Substitutions in a nanobody against ferroxidase

The target was ferroxidase: MPNFSEETLVNTLNEILEAELSGVVRYTHYSLMIAGPHRIPLVEFMKAQAVESLDHAQQVGEILTGFGGHPSTKIATVEETYEHGIGKILQESVDHERHAIGLYQNLLSLVEGHSVFLEEFSRNQISTEEQHQLELQKMLRDFG

The starting nanobody, numbered sequentially along its chain: EVQLVESGGGLVQAGGSLRLSCVASGIDISGKFMAWYRQPPGNERDWVATIIGSRTIYADSVKGRFTVSRDNAKNTLYLQMNSLEPEDTATYYCWDFGSEIWGQGTLVTVSS

Folding the sequences together gives this model.
């Protein structure tokens, strides 16, 4: 038996689901706000981020329903800052990705030693999100 | 000083393939947000593809036919163009997000 209840696992996965759905909202919003001489590549990047967040939400949702959990309809808070500058959008994106990494790290801590599948899933997601954070940090450095 | 030099353009028949190169100097392009654009004769520059880290994003008109890649050891960005169509005729430019530097371009002509 794992050292955690199914209830705890489902709650952890639902927290991740809510954050990933907030990523869909966040990155869609950014793709609509960006203006300036090089907007098209950055808009397409933000749209791709929104699609990826939706894909991650679906993957997490498939896992939690596989354990009989009910997927949350809540979306984690996306603070409306009215900041339209590219540097601010990039910093907010870095912060969002850092938060997501933390949530997946909590999942990994919960399941490590108890499920090869959930460990592998958690590590893959952490790796993906850390790469995104590094990409965003490079963009932020290059912008500033 | 940042410089980007495109090469590999030329005349190719429809259905053919071509690989463009963009050699960078003055910056290390590893992981950077870079893009390919193209300017058809008499038209404005259009976005073609973006690379950041190892991820790539493509315009719908080239998706499935073009592949962007990066060789960090050679400090070079590539655009592999397959199944070329006459509508792909353009001067192709690479572009760096941070510096907003463009190369001089390399002409691709796709004949019927």
């Amino acid at each position: 038996m794992p050292n955690f209840s199914e209830e705890t696992l489902v709650n952890t996965l639902n927290e991740i689901l809510e954050a990933e759905l907030s990523g869909v909202v966040r990155y869609t919003h950014y793709s609509l706000m960006i203006a300036g001489p090089h907007r098209i590549p950055l808009v397409e990047f933000m749209k791709a981020q929104a699609v990826e967040s939706l894909d991650h939400a679906q993957q997490v949702g498939e896992i939690l329903t596989g354990f009989g959990g009910h997927p949350s309809t809540k979306i984690a808070t996306v603070e409306e800052t009215y900041e339209h500058g590219i540097g601010k959008i990039l910093q907010e994106s870095v912060d969002h990705e850092r938060h997501a990494i933390g949530l997946y790290q909590n999942l990994l801590s919960l399941v490590e030693g108890h499920s090869v599948f959930l460990e592998e899933f958690s590590r893959n997601q952490i790796s993906t999100e850390e790469q995104h954070q590094l990409e965003l940090q490079k963009m932020l450095r290059d912008f500033g | 000083e940042v410089q980007l030099v495109e090469s590999g353009g030329g005349l190719v028949q429809a259905g053919g393939s071509l690989r463009l190169s963009c050699v960078a100097s003055g910056i290390d392009i590893s992981g950077k947000f870079m893009a390919w654009y193209r300017q058809p004769p008499g038209n404005e520059r259009d976005w073609v593809a973006t690379i950041i880290g190892s991820r790539t994003i493509y315009a719908d008109s080239v998706k499935g036919r073009f592949t962007v890649s990066r060789d960090n050891a050679k400090n070079t960005l590539y655009l592999q163009m397959n199944s070329l169509e006459p509508e792909d005729t353009a001067t192709y430019y690479c572009w760096d997000f941070g510096s907003e530097i463009w190369g001089q371009g390399t002409l691709v002509t796709v004949s019927s």

All structures and outcomes here were computed rather than measured, with each effect coming from a comparison of predicted interfaces.

The first mutant carried K32→Y in the binder's CDR1, and by the model's reckoning it bound far more weakly than the starting sequence. K32 had formed a salt bridge with target D142, which a neutral tyrosine cannot do. The mutant could not be placed reliably, but losing that charge pair was a plausible cause. The start remained the parent sequence.

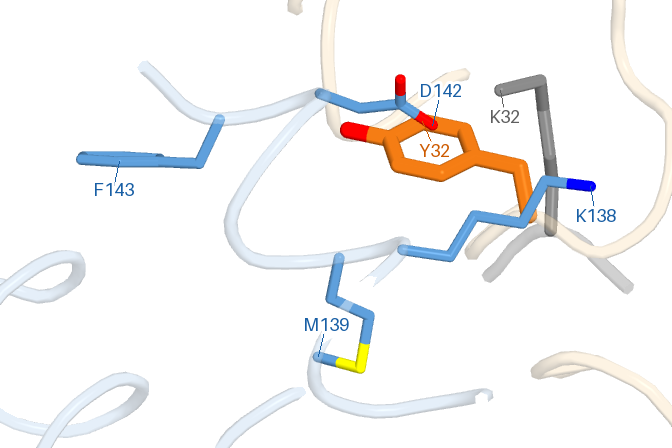
K32→Y near target K138, M139, D142 and F143, with the old side chain gray, the new one orange and target residues blue. Dashes in these pictures mark polar contacts in a single prediction; the text follows the consensus of the predictions, so the two can differ.

With F33→I in CDR1 and W95→Y in CDR3, the binder was predicted to bind much less strongly. F33 had rested against target P41, L42 and M139, while W95 had touched P41 and hydrogen-bonded to H38. Smaller side chains may have covered this surface poorly, but no dependable pose emerged and neither substitution could be singled out. Both were dropped.

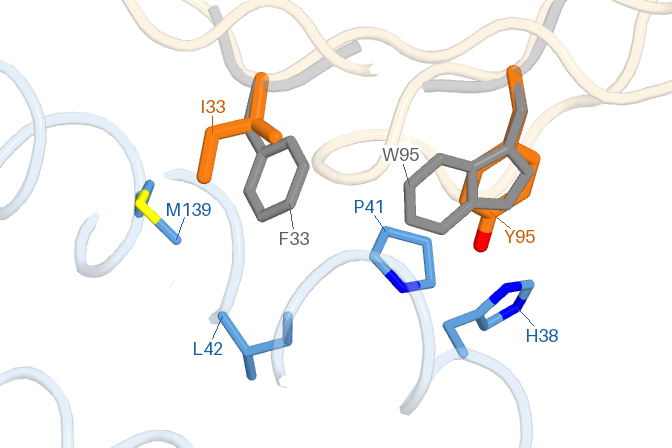
F33→I and W95→Y laid onto the earlier design's pose, near target H38, P41, L42 and M139.

The binder was next altered by G53→R in CDR2 plus F97→L and G98→N in CDR3, and its modelled grip loosened greatly. The glycines had only grazed target E135 and D142, respectively, and F97 had lain against target F143. Without a trustworthy pose, the contacts could not show which change mattered. The parent sequence stood.

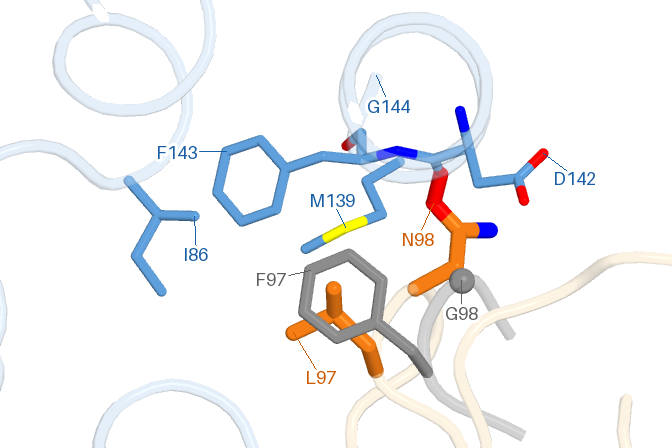
F97→L and G98→N beside target M139, D142 and F143.

The mutant with K32→R and A35→V in CDR1 and G98→A in CDR3 was computed to be a stronger binder. Arginine kept the salt bridge to target D142 and also packed against it. V35 reached target P41, which alanine had not steadily touched, A98 settled onto D142, and binder F33 gained target F45. Adding a little bulk while keeping the charge probably helped, though the credit was shared. This became the parent sequence.

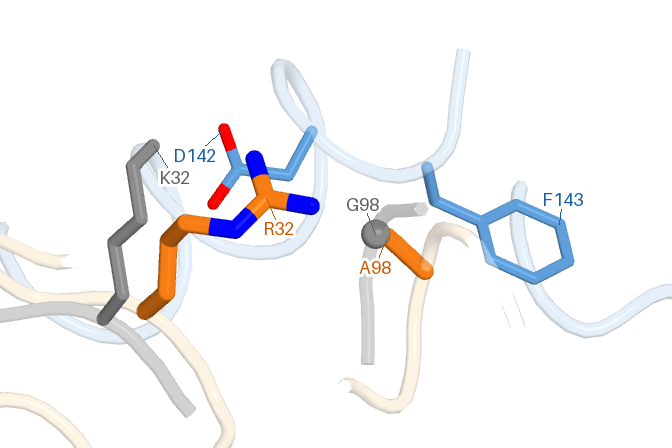
K32→R and G98→A with target D142 and F143.

Making G31→R and V35→L in CDR1 together with A98→P in CDR3 was expected to weaken binding severely. G31 had skimmed target K138, while V35 and A98 had sat against target P41 and D142. Charge repulsion from K138, crowding by leucine and a loop constrained by proline were all possible, but there was no reliable pose to check. None was kept.

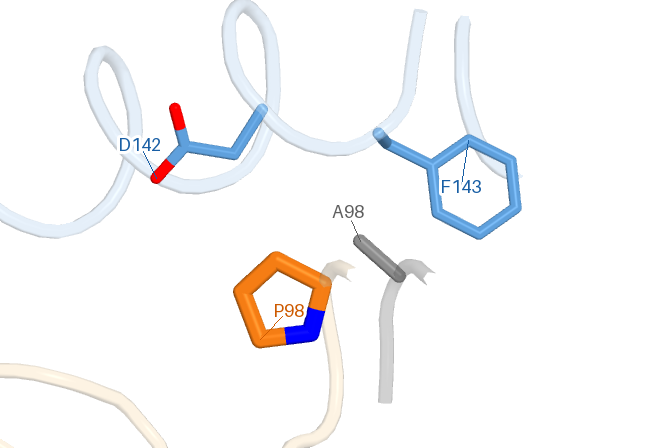
A98→P next to target D142 and F143.

After T50→L, S54→Y and I57→Q in CDR2, the predicted grip stayed about as it was. L50 turned a glancing touch on target P41 into real packing, and Y54, like the serine, only brushed the target. Q57 traded isoleucine's packing on target F45 and A48 for a hydrogen bond to the backbone of E44. Binder F33 and W47 also lost target F45 and I40, respectively. Gains and losses may have cancelled, and the parent sequence was retained.

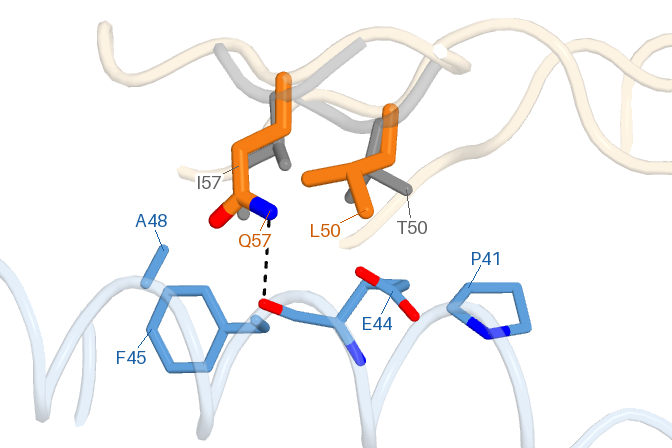
I57→Q and T50→L among target P41, E44, F45 and A48.

The model rated the single CDR2 mutant R55→T a weaker binder than the parent sequence. Arginine had made salt bridges with target E52 and E135, hydrogen-bonded to Q49 and leaned on H132. The short, neutral threonine managed only a hydrogen bond to E135, and binder F33 lost target F45. In this background, nothing seemed to replace arginine's reach and charge, so R55 stayed.

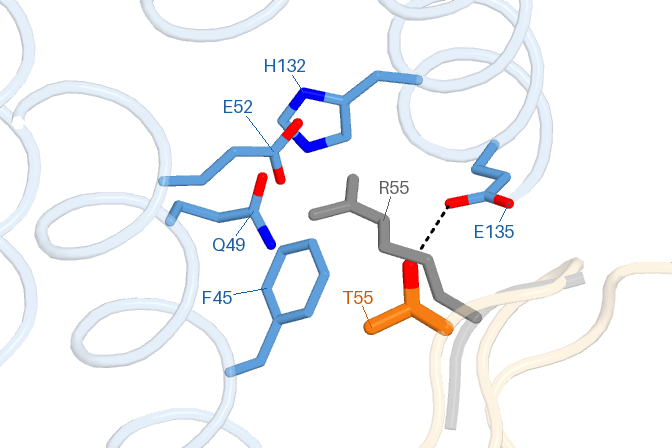
R55→T with target Q49, E52, H132 and E135.

Given R55→E in CDR2 and A98→N in CDR3, the binder was predicted to hold the target far less well. Glutamate put a negative charge where arginine had paired with target E52 and E135, and asparagine replaced the small methyl group lying on target D142. Repulsion was a reasonable suspect, but the pose was too uncertain to confirm it. Both were discarded.

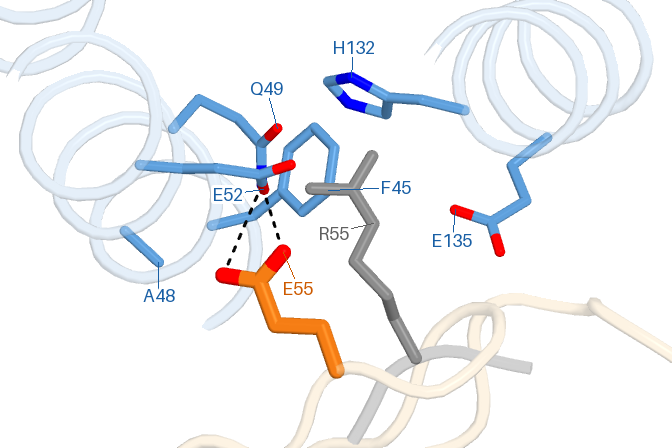
R55→E facing target Q49, E52, H132 and E135.

S54→R and I57→L in CDR2, along with W95→T in CDR3, tightened the computed grip. R54 hydrogen-bonded to target Q131, which serine had hardly reached, and L57 added target E44 to the existing packing on F45 and A48. T95 gave up tryptophan's contact with target H38, yet binder F97 gained target P41 and A98 gained F143. Removing the large ring may have let CDR3 sit closer, although no substitution was isolated. All three entered the parent sequence.

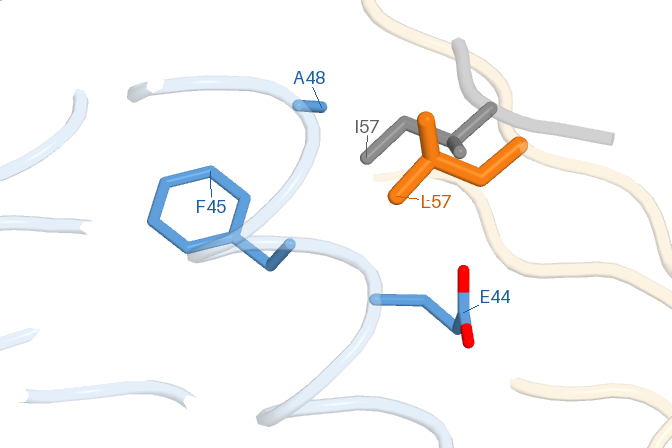
I57→L against target E44, F45 and A48.

By the model's reckoning, the mutant with F33→Y in CDR1 and F97→Y in CDR3 was a far weaker binder. Both phenylalanines had contacted target P41 and L42, with F33 also on F45 and M139, and F97 on H38 and F143. No credible pose was found. Each tyrosine added just a hydroxyl, suggesting that at least one of these largely nonpolar sites lacked room or a partner for it. The parent sequence was unchanged.

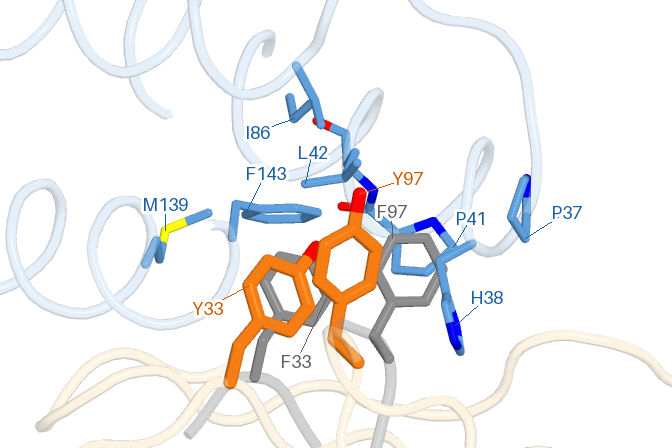
F33→Y and F97→Y around target H38, P41, L42, M139 and F143.

With F97→L alone in CDR3, the binder was predicted to bind more strongly, and this became the parent sequence. Leucine touched the same target residues as phenylalanine, H38, P41, L42 and F143, so the contacts did not explain the gain. Its smaller, branched shape may have fitted better. The earlier poor showing of F97→L presumably reflected its companion substitutions or the different background.

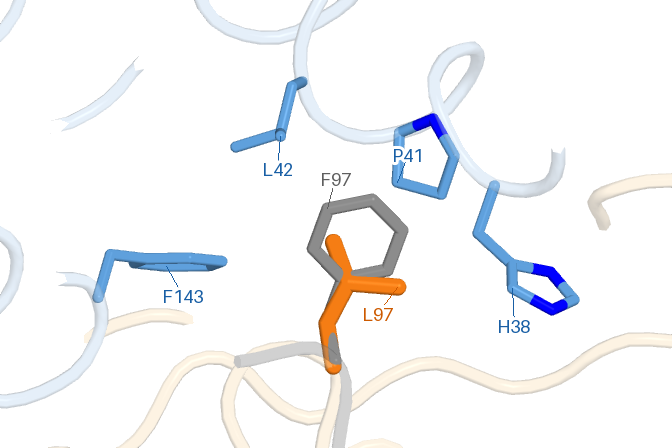
F97→L amid target H38, P41, L42 and F143.

CDR2 was then altered by I52→W, R54→G and L57→Y, which loosened the modelled grip. W52 kept target F45, E135 and M139 and added L136, while Y57 covered F45 and A48 as leucine had. However, G54 lost the hydrogen bond to target Q131, and binder R55 lost its hold on target F45 and Q49. The larger rings apparently did not make up for this, and the set was dropped.

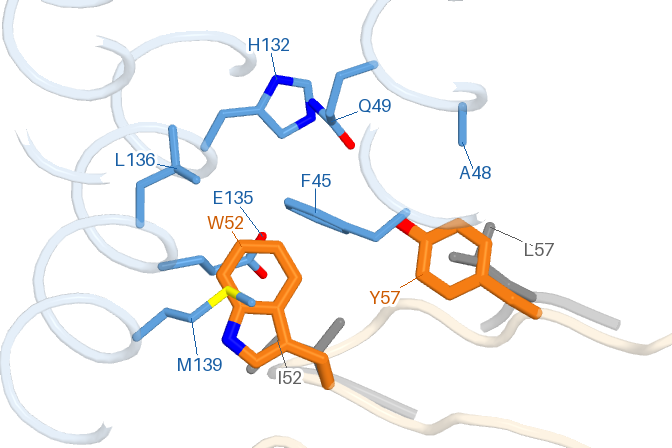
I52→W and L57→Y with target F45, A48, E135, L136 and M139.

The mutant combining V35→A in CDR1, R54→S in CDR2 and S99→T in CDR3 was computed to be weaker than the parent sequence. Returning to the starting residues at 35 and 54 removed the packing on target P41 and the hydrogen bond to Q131, and binder L97 slipped off target L42. Position 99 made no lasting contact either way, so the reversions were the likelier cause. Nothing was carried forward.

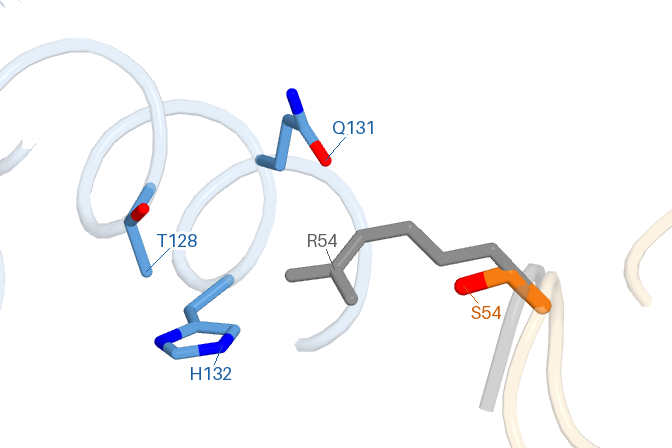
R54→S near target T128, Q131 and H132.

When V35→A and R54→S were instead joined by D28→T in CDR1, predicted binding fell a long way below the parent sequence. The same contacts disappeared, although binder Y37 picked up target H38 and L57 picked up E44. Neither residue at 28 steadily touched the target, leaving the steeper drop unexplained. The two mutants together argued for keeping V35 and R54 as a pair, and both stayed.

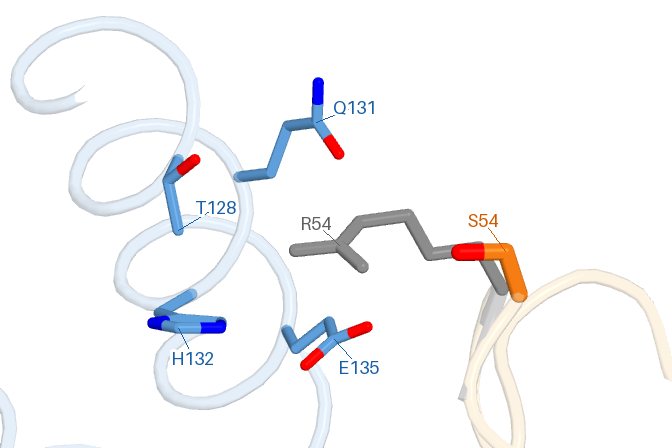
R54→S beside target T128, Q131, H132 and E135.

The binder was altered by G53→L and R55→T in CDR2, and its predicted grip tightened. Where glycine had scarcely met the target, L53 packed against L134, E135 and K138. T55 gave up arginine's salt bridges but stayed on target F45 and hydrogen-bonded to E135, which now also took backbone hydrogen bonds from binder positions 53, 54 and 55. Binder R54 formed a salt bridge with target E52. Since R55→T alone had scored lower earlier, it probably depended on L53, on R54 taking over the charge pairing, or on both. This became the parent sequence.

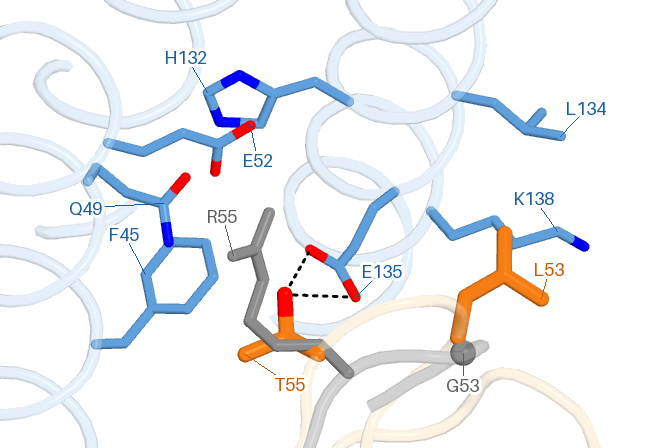
R55→T and G53→L with target F45, E52, L134, E135 and K138.

The model judged the mutant with I52→V and R54→K in CDR2 and L97→F in CDR3 a weaker binder. V52 and F97 kept their predecessors' partners. K54 still touched target Q131 and H132 but lost the salt bridge to E52 and the packing on E135, and binder L57 lost target A48. Lysine's shorter reach may have contributed, as may undoing the favorable F97→L. These were not kept.

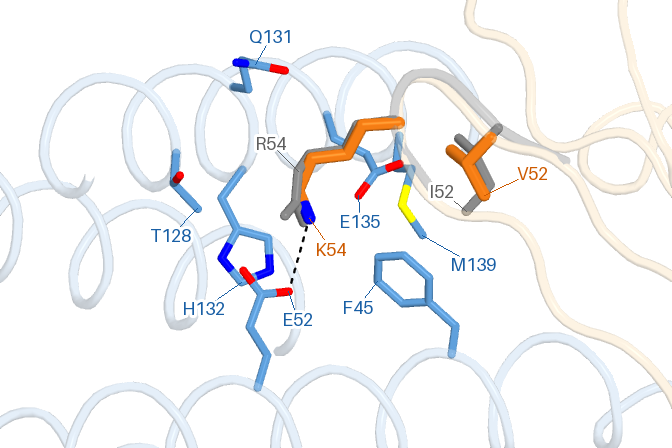
R54→K and I52→V among target F45, E52, Q131, H132, E135 and M139.

The best design overall carried K32→R, A35→V, G53→L, S54→R, R55→T, I57→L, W95→T, F97→L and G98→A. It had a confidently modelled interface and was predicted to bind far better than the start: EVQLVESGGGLVQAGGSLRLSCVASGIDISGRFMVWYRQPPGNERDWVATIILRTTLYADSVKGRFTVSRDNAKNTLYLQMNSLEPEDTATYYCTDLASEIWGQGTLVTVSS

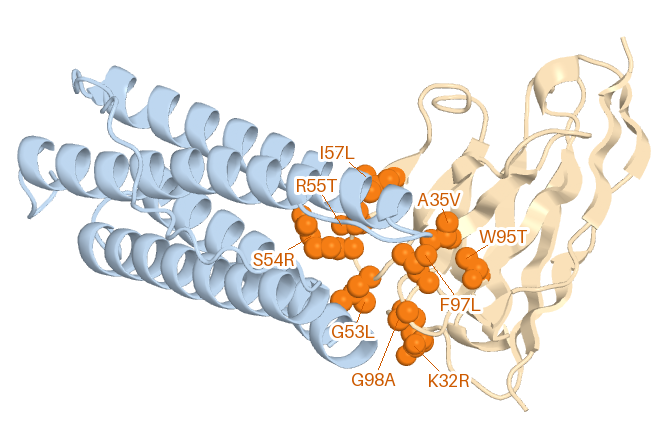
The final complex, with the target pale blue, the binder pale orange and side chains that differ from the start as orange spheres.

For this target, the predictions favored nonpolar cover over the helical surface formed by P41, L42, F45, M139 and F143. The binder supplied it with phenylalanine at 33, valine at 35 and the aliphatic I52, L57 and L97, with a small alanine at 98 against target D142 and F143. Framework residues Y37, W47 and W102 covered the neighboring stretch from target H38 to E44.

The predictions also favored positive side chains facing the target's acids, with binder R32 on D142 and an arginine in CDR2 reaching E52. That arginine was R54 in the best design, where L53 and a short, polar T55 accompanied backbone hydrogen bonds to target E135. The clearest things to avoid were tyrosine in place of the positive residue at 32 and removing R55 without compensation nearby. Tyrosines at 33 and 97, glutamate at 55, proline or asparagine at 98, and shrinking 35 and 54 together also fared badly in the model, though only in combinations that left individual blame uncertain.